A tyrosine on a β-strand marked the site on the target, prefoldin subunit beta from a Thermococci archaeon. The starting design, a 68-residue minibinder, paired its second strand with that strand. All structures and binding effects described here were computed, and none was measured.

Target: MTEELPPRLRNMVSQLQQLQQQAQVIHTQRRQYEIQLAETERALEELNKVKNDAEVRAYKMIGNVLVTKGVNEIINELEDRKESLETRIKTLSNQESRIMKKIQDLQEKIRTEIGGVGAG

Starting binder: SPFFVASLFVIPPDNSEPTLDRIYRRLMRILRRNSPERQAERRARRIIRVVREARRDGHRVVIVIDLP

Predicted structure:
Amino acid sequence: MTEELPPRLRNMVSQLQQLQQQAQVIHTQRRQYEIQLAETERALEELNKVKNDAEVRAYKMIGNVLVTKGVNEIINELEDRKESLETRIKTLSNQESRIMKKIQDLQEKIRTEIGGVGAG
Amino acid sequence: SPFFVASLFVIPPDNSEPTLDRIYRRLMRILRRNSPERQAERRARRIIRVVREARRDGHRVVIVIDLP
């Protein structure tokens, strides 16, 4: 029955679908960064347990190359990574909230248009 | 802009082949995400060789994988 919607209402529904797709993309990106943040936090937790152990050898895979690195140097890099991830997650969370507000506002406008069409 | 994810393996001191096979499978899950299968296999085998050699010398190994 949606196939015969007035053009104005069809445009509103199309706009809603576009906003919903944008929200899904941002939500997926935020989740991916949250997974990376959890991995980084677990790595820091494990490294802190061994940072004073002289028998530990640390290697970093960069491309195809394994490079030896100090455990404390890796800790510092991961702490910087954690901060960067937290910032990106906050930015995406703010964007997600703004898009969700637009979705809610458009949904209410569509409800009003449908109620007007049915009343008329 | 490239963003890398640290994947960390704190590898136990035991030199059991089932443990190394478990490490290899976990490495492949990580490395496969951003590289062709053959490249992921080469990287995983290189890591396993380093782990095996370090264990022979009595060292505990930490591997950090730099993902794009």

Each round altered the parent sequence, the best binder up to that point.

## Round 1

V62→H/I63→E changed the pairing strand, where V62 had packed against target V56 and A58, and I63 against target Y59. Given these substitutions, the model expected greatly diminished binding. No reliable pose emerged, perhaps because polar groups suited these hydrophobic contacts poorly.

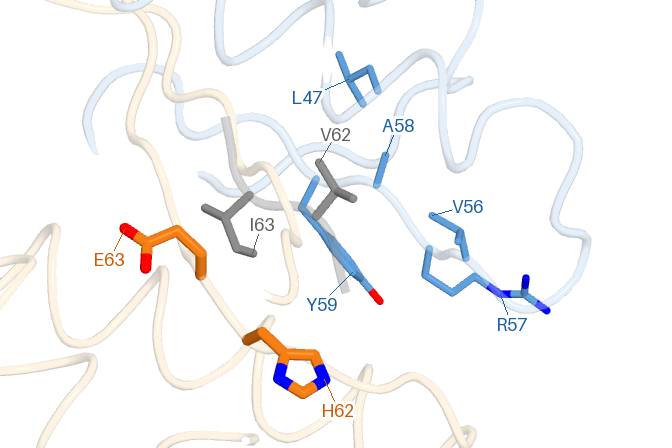
V62→H/I63→E overlaid on the parent pose near target V56, A58 and Y59, with old side chains gray, new ones orange and target residues blue. Throughout, dashed lines are the polar contacts of just the one model drawn; the text goes by what most predictions agree on, which may be fewer bonds.

## Round 2

In F4→L/R43→K, F4 had made a backbone hydrogen bond to target R81, and R43 had touched target M61, G63 and N64. The predicted effect on complex formation was negligible, and the parent stayed. L4 made no steady contact, while K43, also long and cationic, reached the same residues as arginine.

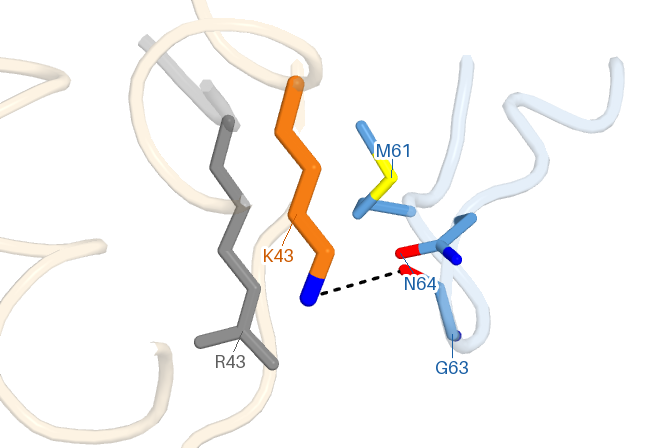
R43→K beside target M61, G63 and N64.

## Round 3

R33→L/V62→L/D66→I replaced a residue grazing target E39, the valine against target V56 and A58, and an aspartate against target K60. The computed binding outlook was negative. L33 lost touch, but L62 and I66 kept their packing and backbone bonds, leaving the decline unexplained by contacts.

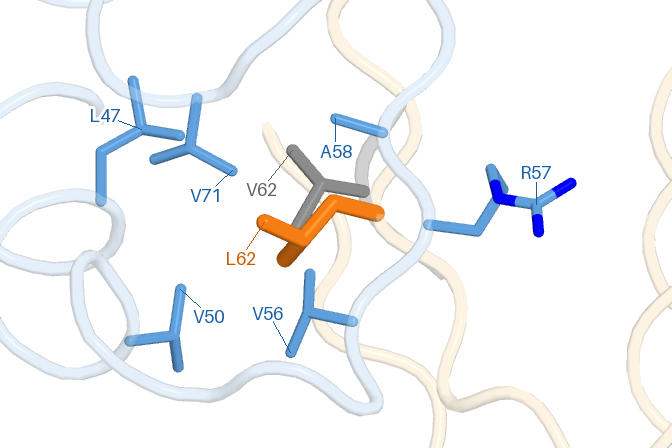
V62→L near target V56, R57 and A58.

## Round 4

F4→G/L8→M/R60→G/V62→Y revisited positions 4 and 62, and replaced L8, which lay on target A43, E46 and L47, and R60, which formed a salt bridge with target D53. Predicted binding was weaker than for the parent sequence. G4 bonded to target Q36 and Y62 reached further across the target, but M8 kept only A43 and G60 lost the salt bridge. Those losses may have outweighed the gains.

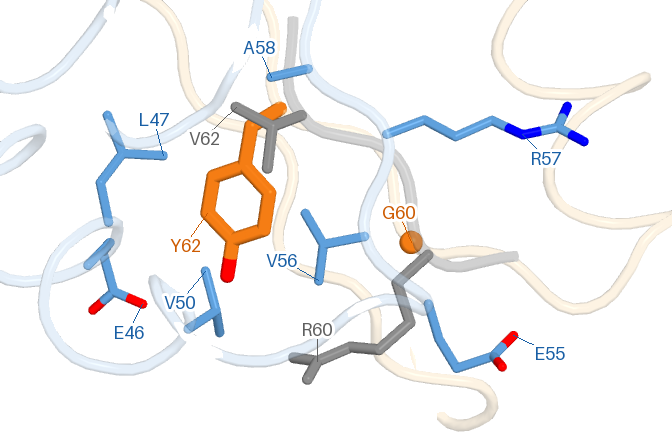
V62→Y/R60→G near target L47, V50, V56 and R57.

## Round 5

In F3→M/V62→N/D66→E, F3 had rested on target Y33, R81, L85 and R88, while V62 and D66 belonged to the paired strand. The model expected much poorer binding and could not place the binder reliably. As in round 1, a polar residue at 62 was a plausible but unisolated cause.

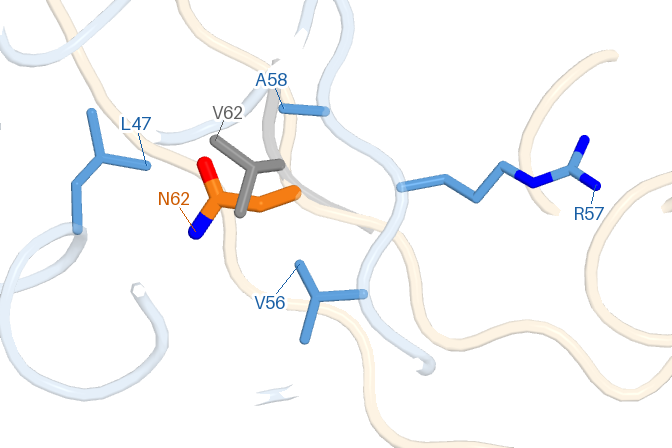
V62→N near target L47, V56 and A58.

## Round 6

Of the positions in P2→G/V5→R/L67→V, only V5 had steadily touched the target, at Q36. The predicted consequence was a gain, and this variant became the parent sequence. R5 only brushed target E39, but binder L8 gained target T40 and L78, and binder V10 gained target A43. Resettling of the first strand may have helped, though no single substitution could be credited.

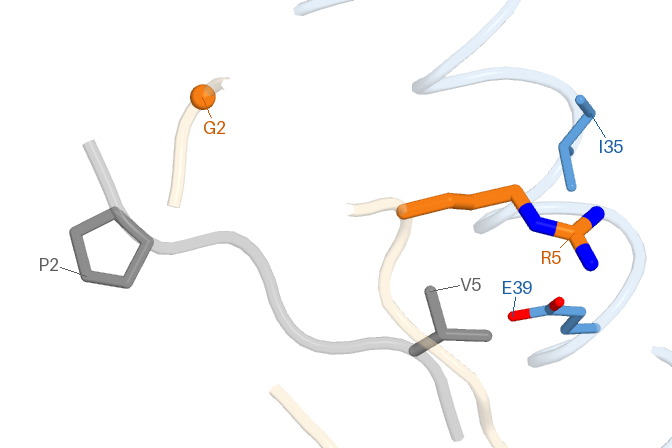
V5→R/P2→G near target I35 and E39, with the old binder overlaid on the new pose.

## Round 7

L8→N/R43→Q/H59→W/I63→M altered L8, now on target E39, T40, A43 and L78, and residues touching the target's N64 loop, R57 and Y59, respectively. The computed outlook was strongly negative. W59 and M63 broadened their contacts, Q43 lost arginine's hydrogen bonds, and N8 bonded to target T40 and R81. Those polar bonds probably compensated poorly for leucine's packing.

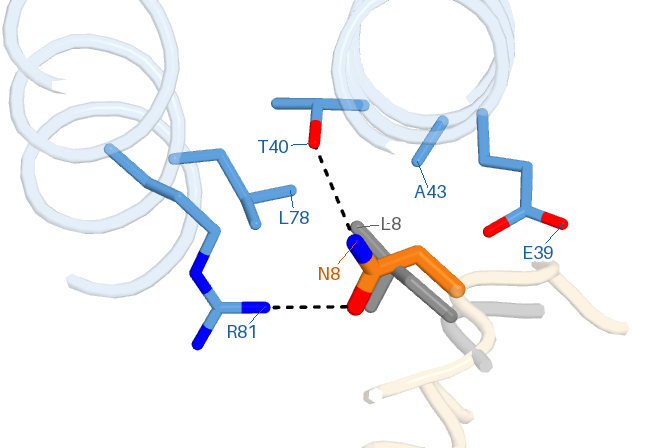
L8→N near target T40, A43, L78 and R81.

## Round 8

In A6→V/Q39→E/V61→I, A6 had grazed target E39, Q39 had hydrogen-bonded to target N64, and V61 had packed on target Y59. This variant was predicted to bind far more weakly than its parent. V6 packed on target E39 and I61 kept Y59, but the new glutamate scarcely reached N64. Losing the amide's hydrogen bond may have contributed.

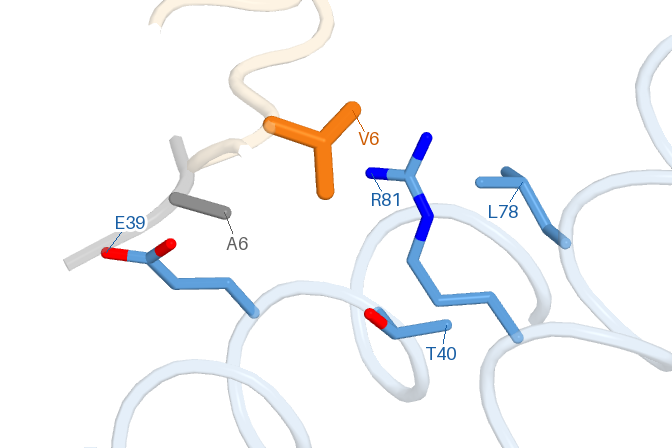
A6→V near target E39 and T40, with the old binder overlaid on the new pose.

## Round 9

V10→N/I65→L replaced a valine on target A43, E46 and L47 and an isoleucine barely reaching target M61. The model expected diminished binding. L65 packed against M61, but N10 lost steady contact, suggesting that an amide suited that largely nonpolar patch less well.

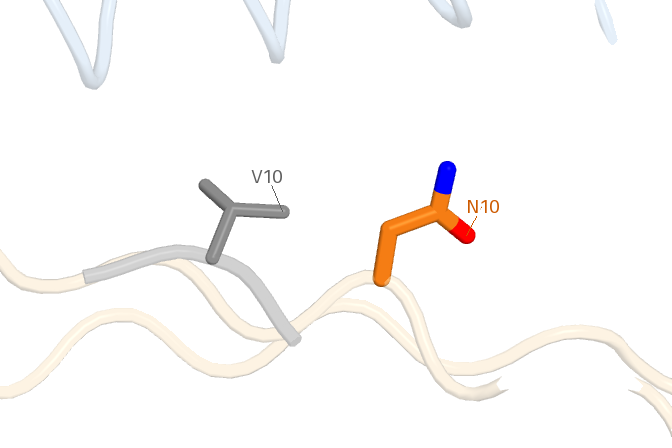
V10→N, with the old binder overlaid on the new pose and no target residue near enough to draw.

## Round 10

L8→F/R60→K/V61→L/V64→T changed the helix-facing leucine, the partners of target D53 and Y59, and a valine against target K60 and I74. A large loss in complex formation was predicted. K60 of the binder kept the salt bridge and L61 kept Y59, but F8 touched only target L78 and R81, and T64 lost target K60. Poorer packing at either position could have been responsible.

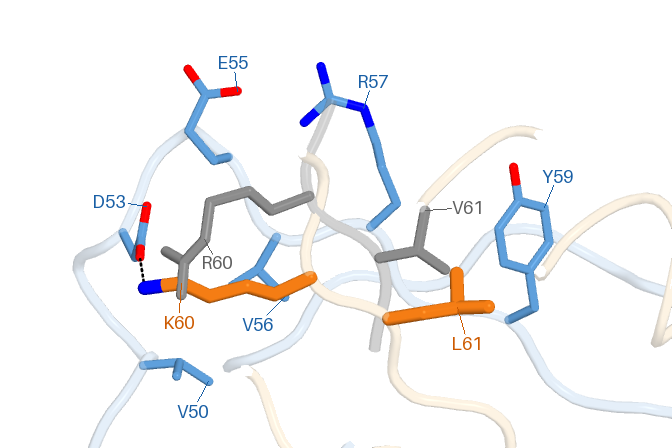
R60→K/V61→L near target D53, R57 and Y59.

## Round 11

In I47→V/V64→P, I47 had packed on target M61 and L66, and V64 had made backbone bonds with target Y59 and M61. The predicted outlook was very poor, with no dependable pose. Proline lacks a backbone NH and probably disrupted strand pairing, although the shorter V47 may also have mattered.

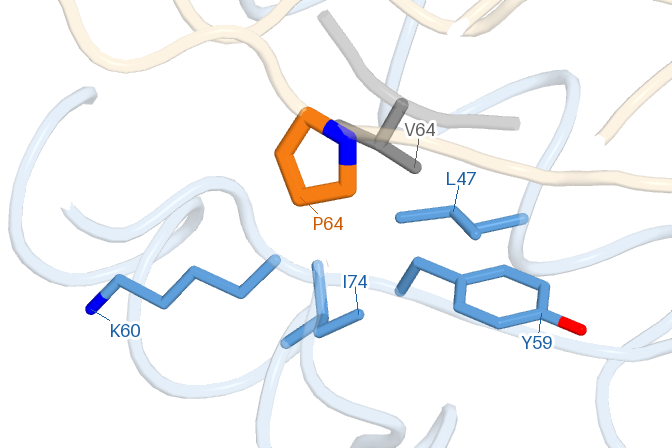
V64→P near target Y59, K60 and I74.

## Round 12

R5→E/L8→Q/R43→F replaced the arginine near target E39, the leucine on the target helices and the arginine bonded to target G63 and N64. Computed binding was far weaker than the parent's. E5 grazed target Q36, Q8 kept only a hydrogen bond to target R81, and F43 packed without hydrogen bonds. Lost hydrophobic contact at 8 was again a likely factor.

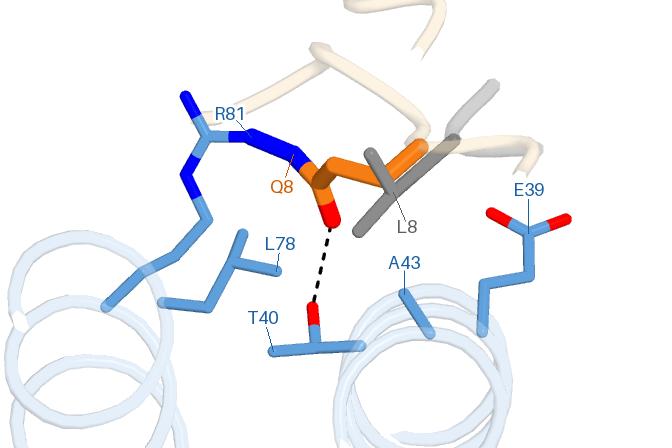
L8→Q near target T40, A43, L78 and R81.

## Round 13

R5→L/L8→R/V61→F/D66→E changed the same first-strand positions, the valine on target Y59, and D66, which now formed salt bridges with target K60 and R81. The model expected sharply diminished binding and found no credible pose. Placing a charge at 8 was one possible cause among several.

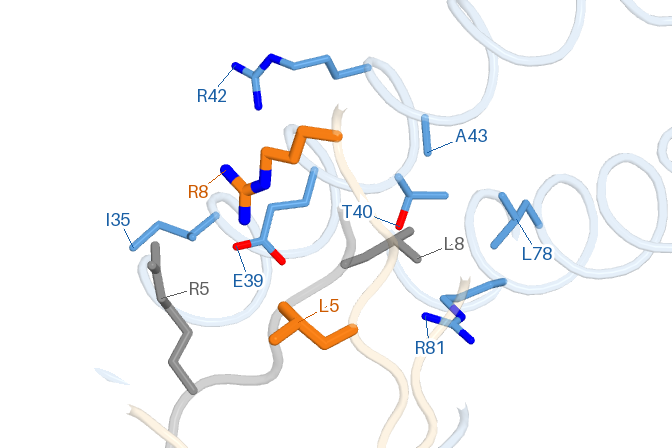
L8→R/R5→L overlaid on the parent pose near target E39, A43 and R81.

## Round 14

P13→R/V50→Y/H59→N/I65→M altered residues touching, in order, target V50, target Y59 and L66, target R57 and, marginally, target M61. The predicted consequence was a large loss. Without a reliable pose the cause remained open, though tyrosine may have been too bulky at binder position 50.

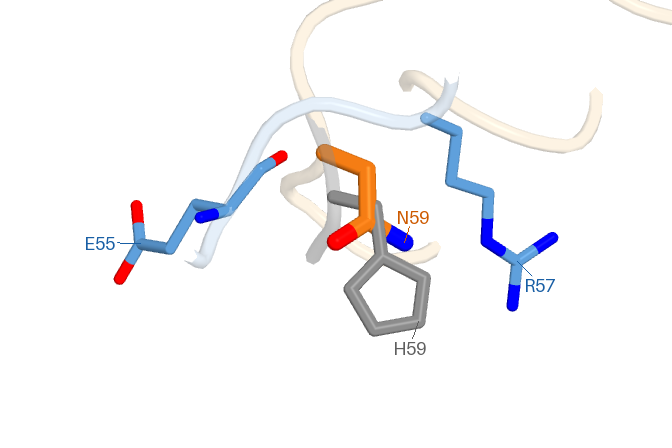
H59→N near target E55 and R57.

## Round 15

In F4→Y/A6→V/S35→F/V50→I, F4 and S35 had lacked steady contacts, A6 had grazed target E39, and V50 had lain on target Y59 and L66. The computed outlook was positive, and all four substitutions were carried forward. The pose shifted: Y4 and V6 made backbone bonds to target Q36 and E39, respectively, F35 packed on target M61, and I50 kept valine's partners. The added contacts plausibly helped, though V6 had also featured in round 8's decline.

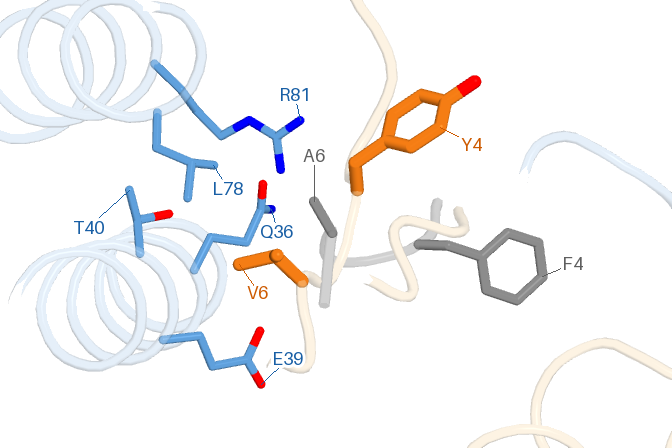
A6→V/F4→Y near target Q36 and E39, with the old binder overlaid on the new pose.

## Round 16

I47→V/I63→A shortened side chains resting on target L66 and Y59, respectively. Binding was predicted to be far weaker than for the parent sequence. No reliable pose remained, suggesting that this hydrophobic face needed the bulk of at least one isoleucine.

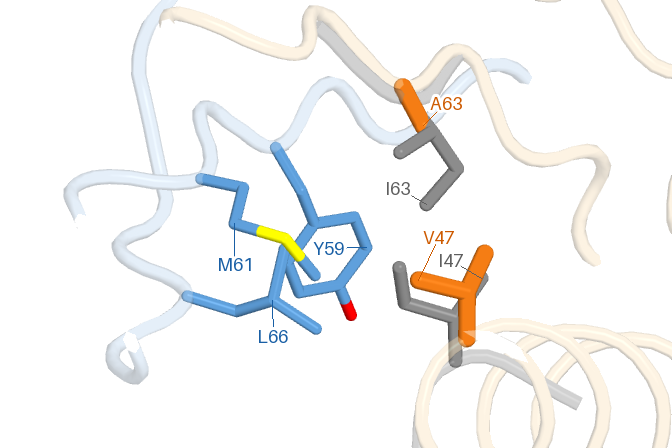
I63→A/I47→V near target Y59, M61 and L66.

## Round 17

In R43→I/D57→E, R43 had packed on target M61 and N64 and bonded to the G63 backbone, while D57 had formed a salt bridge with target R57. The model expected improved binding, and the variant became the parent sequence. E57 kept the bridge, I43 touched only N64, and binder F35 also reached N64. Arginine's hydrogen bond thus appeared dispensable here, but the contacts did not clearly explain the gain.

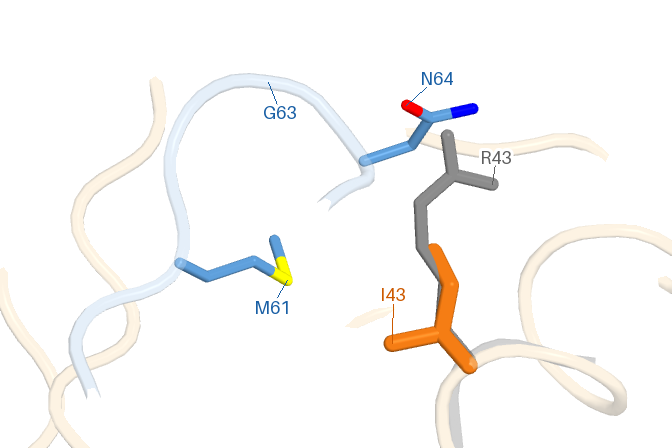
R43→I beside target M61, G63 and N64.

## Round 18

L8→V/V61→I changed the leucine, now back on target A43, E46 and L47, and the valine on target Y59. No real difference in complex formation was predicted, so the parent was retained. V8 kept A43 and L47, and I61 kept Y59, suggesting that both positions tolerated similar branched aliphatic residues.

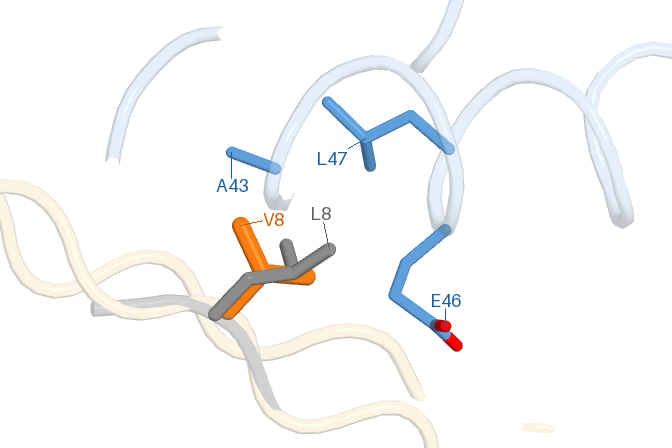
L8→V near target A43, E46 and L47.

## The final design and the site's preferences

The best design came from round 17 and combined the substitutions of rounds 6, 15 and 17. Its interface was modelled confidently, and its predicted binding far exceeded that of the start.

Final binder: SGFYRVSLFVIPPDNSEPTLDRIYRRLMRILRRNFPERQAERIARRIIRIVREARREGHRVVIVIDVP

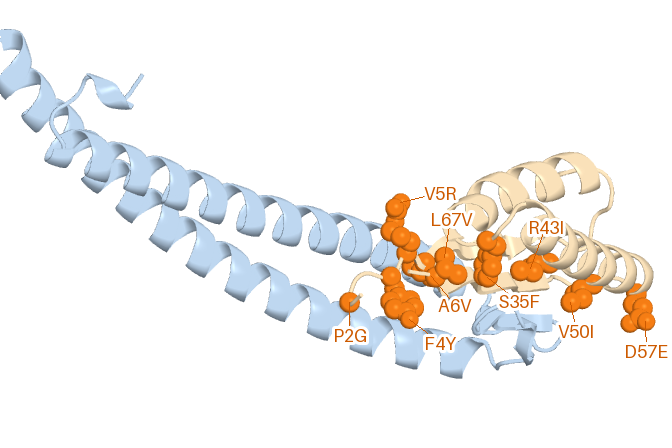
The final complex, with the target pale blue, the binder pale orange and side chains differing from the start as orange spheres.

The predictions favored a binder strand paired with target R57 to M61, with valines at binder 62 and 64 against target V56, A58 and I74. They also favored hydrophobic cover, with branched residues at binder 50, 61 and 63 on target Y59, isoleucine at 47 on target L66, phenylalanine at 35 on target M61, and leucine or valine at 8 on target A43 and L47. Complementary charges lined the edges: binder R5, E57, R60 and D66 met target E39, R57, D53 and K60/R81, respectively.

The predictions disfavored variants with polar residues at binder 8, 10, 62 or 63, larger residues at 62, proline in the paired strand, or a shortened side chain at 47. Because substitutions were always tested in groups, these position-level preferences remained inferences.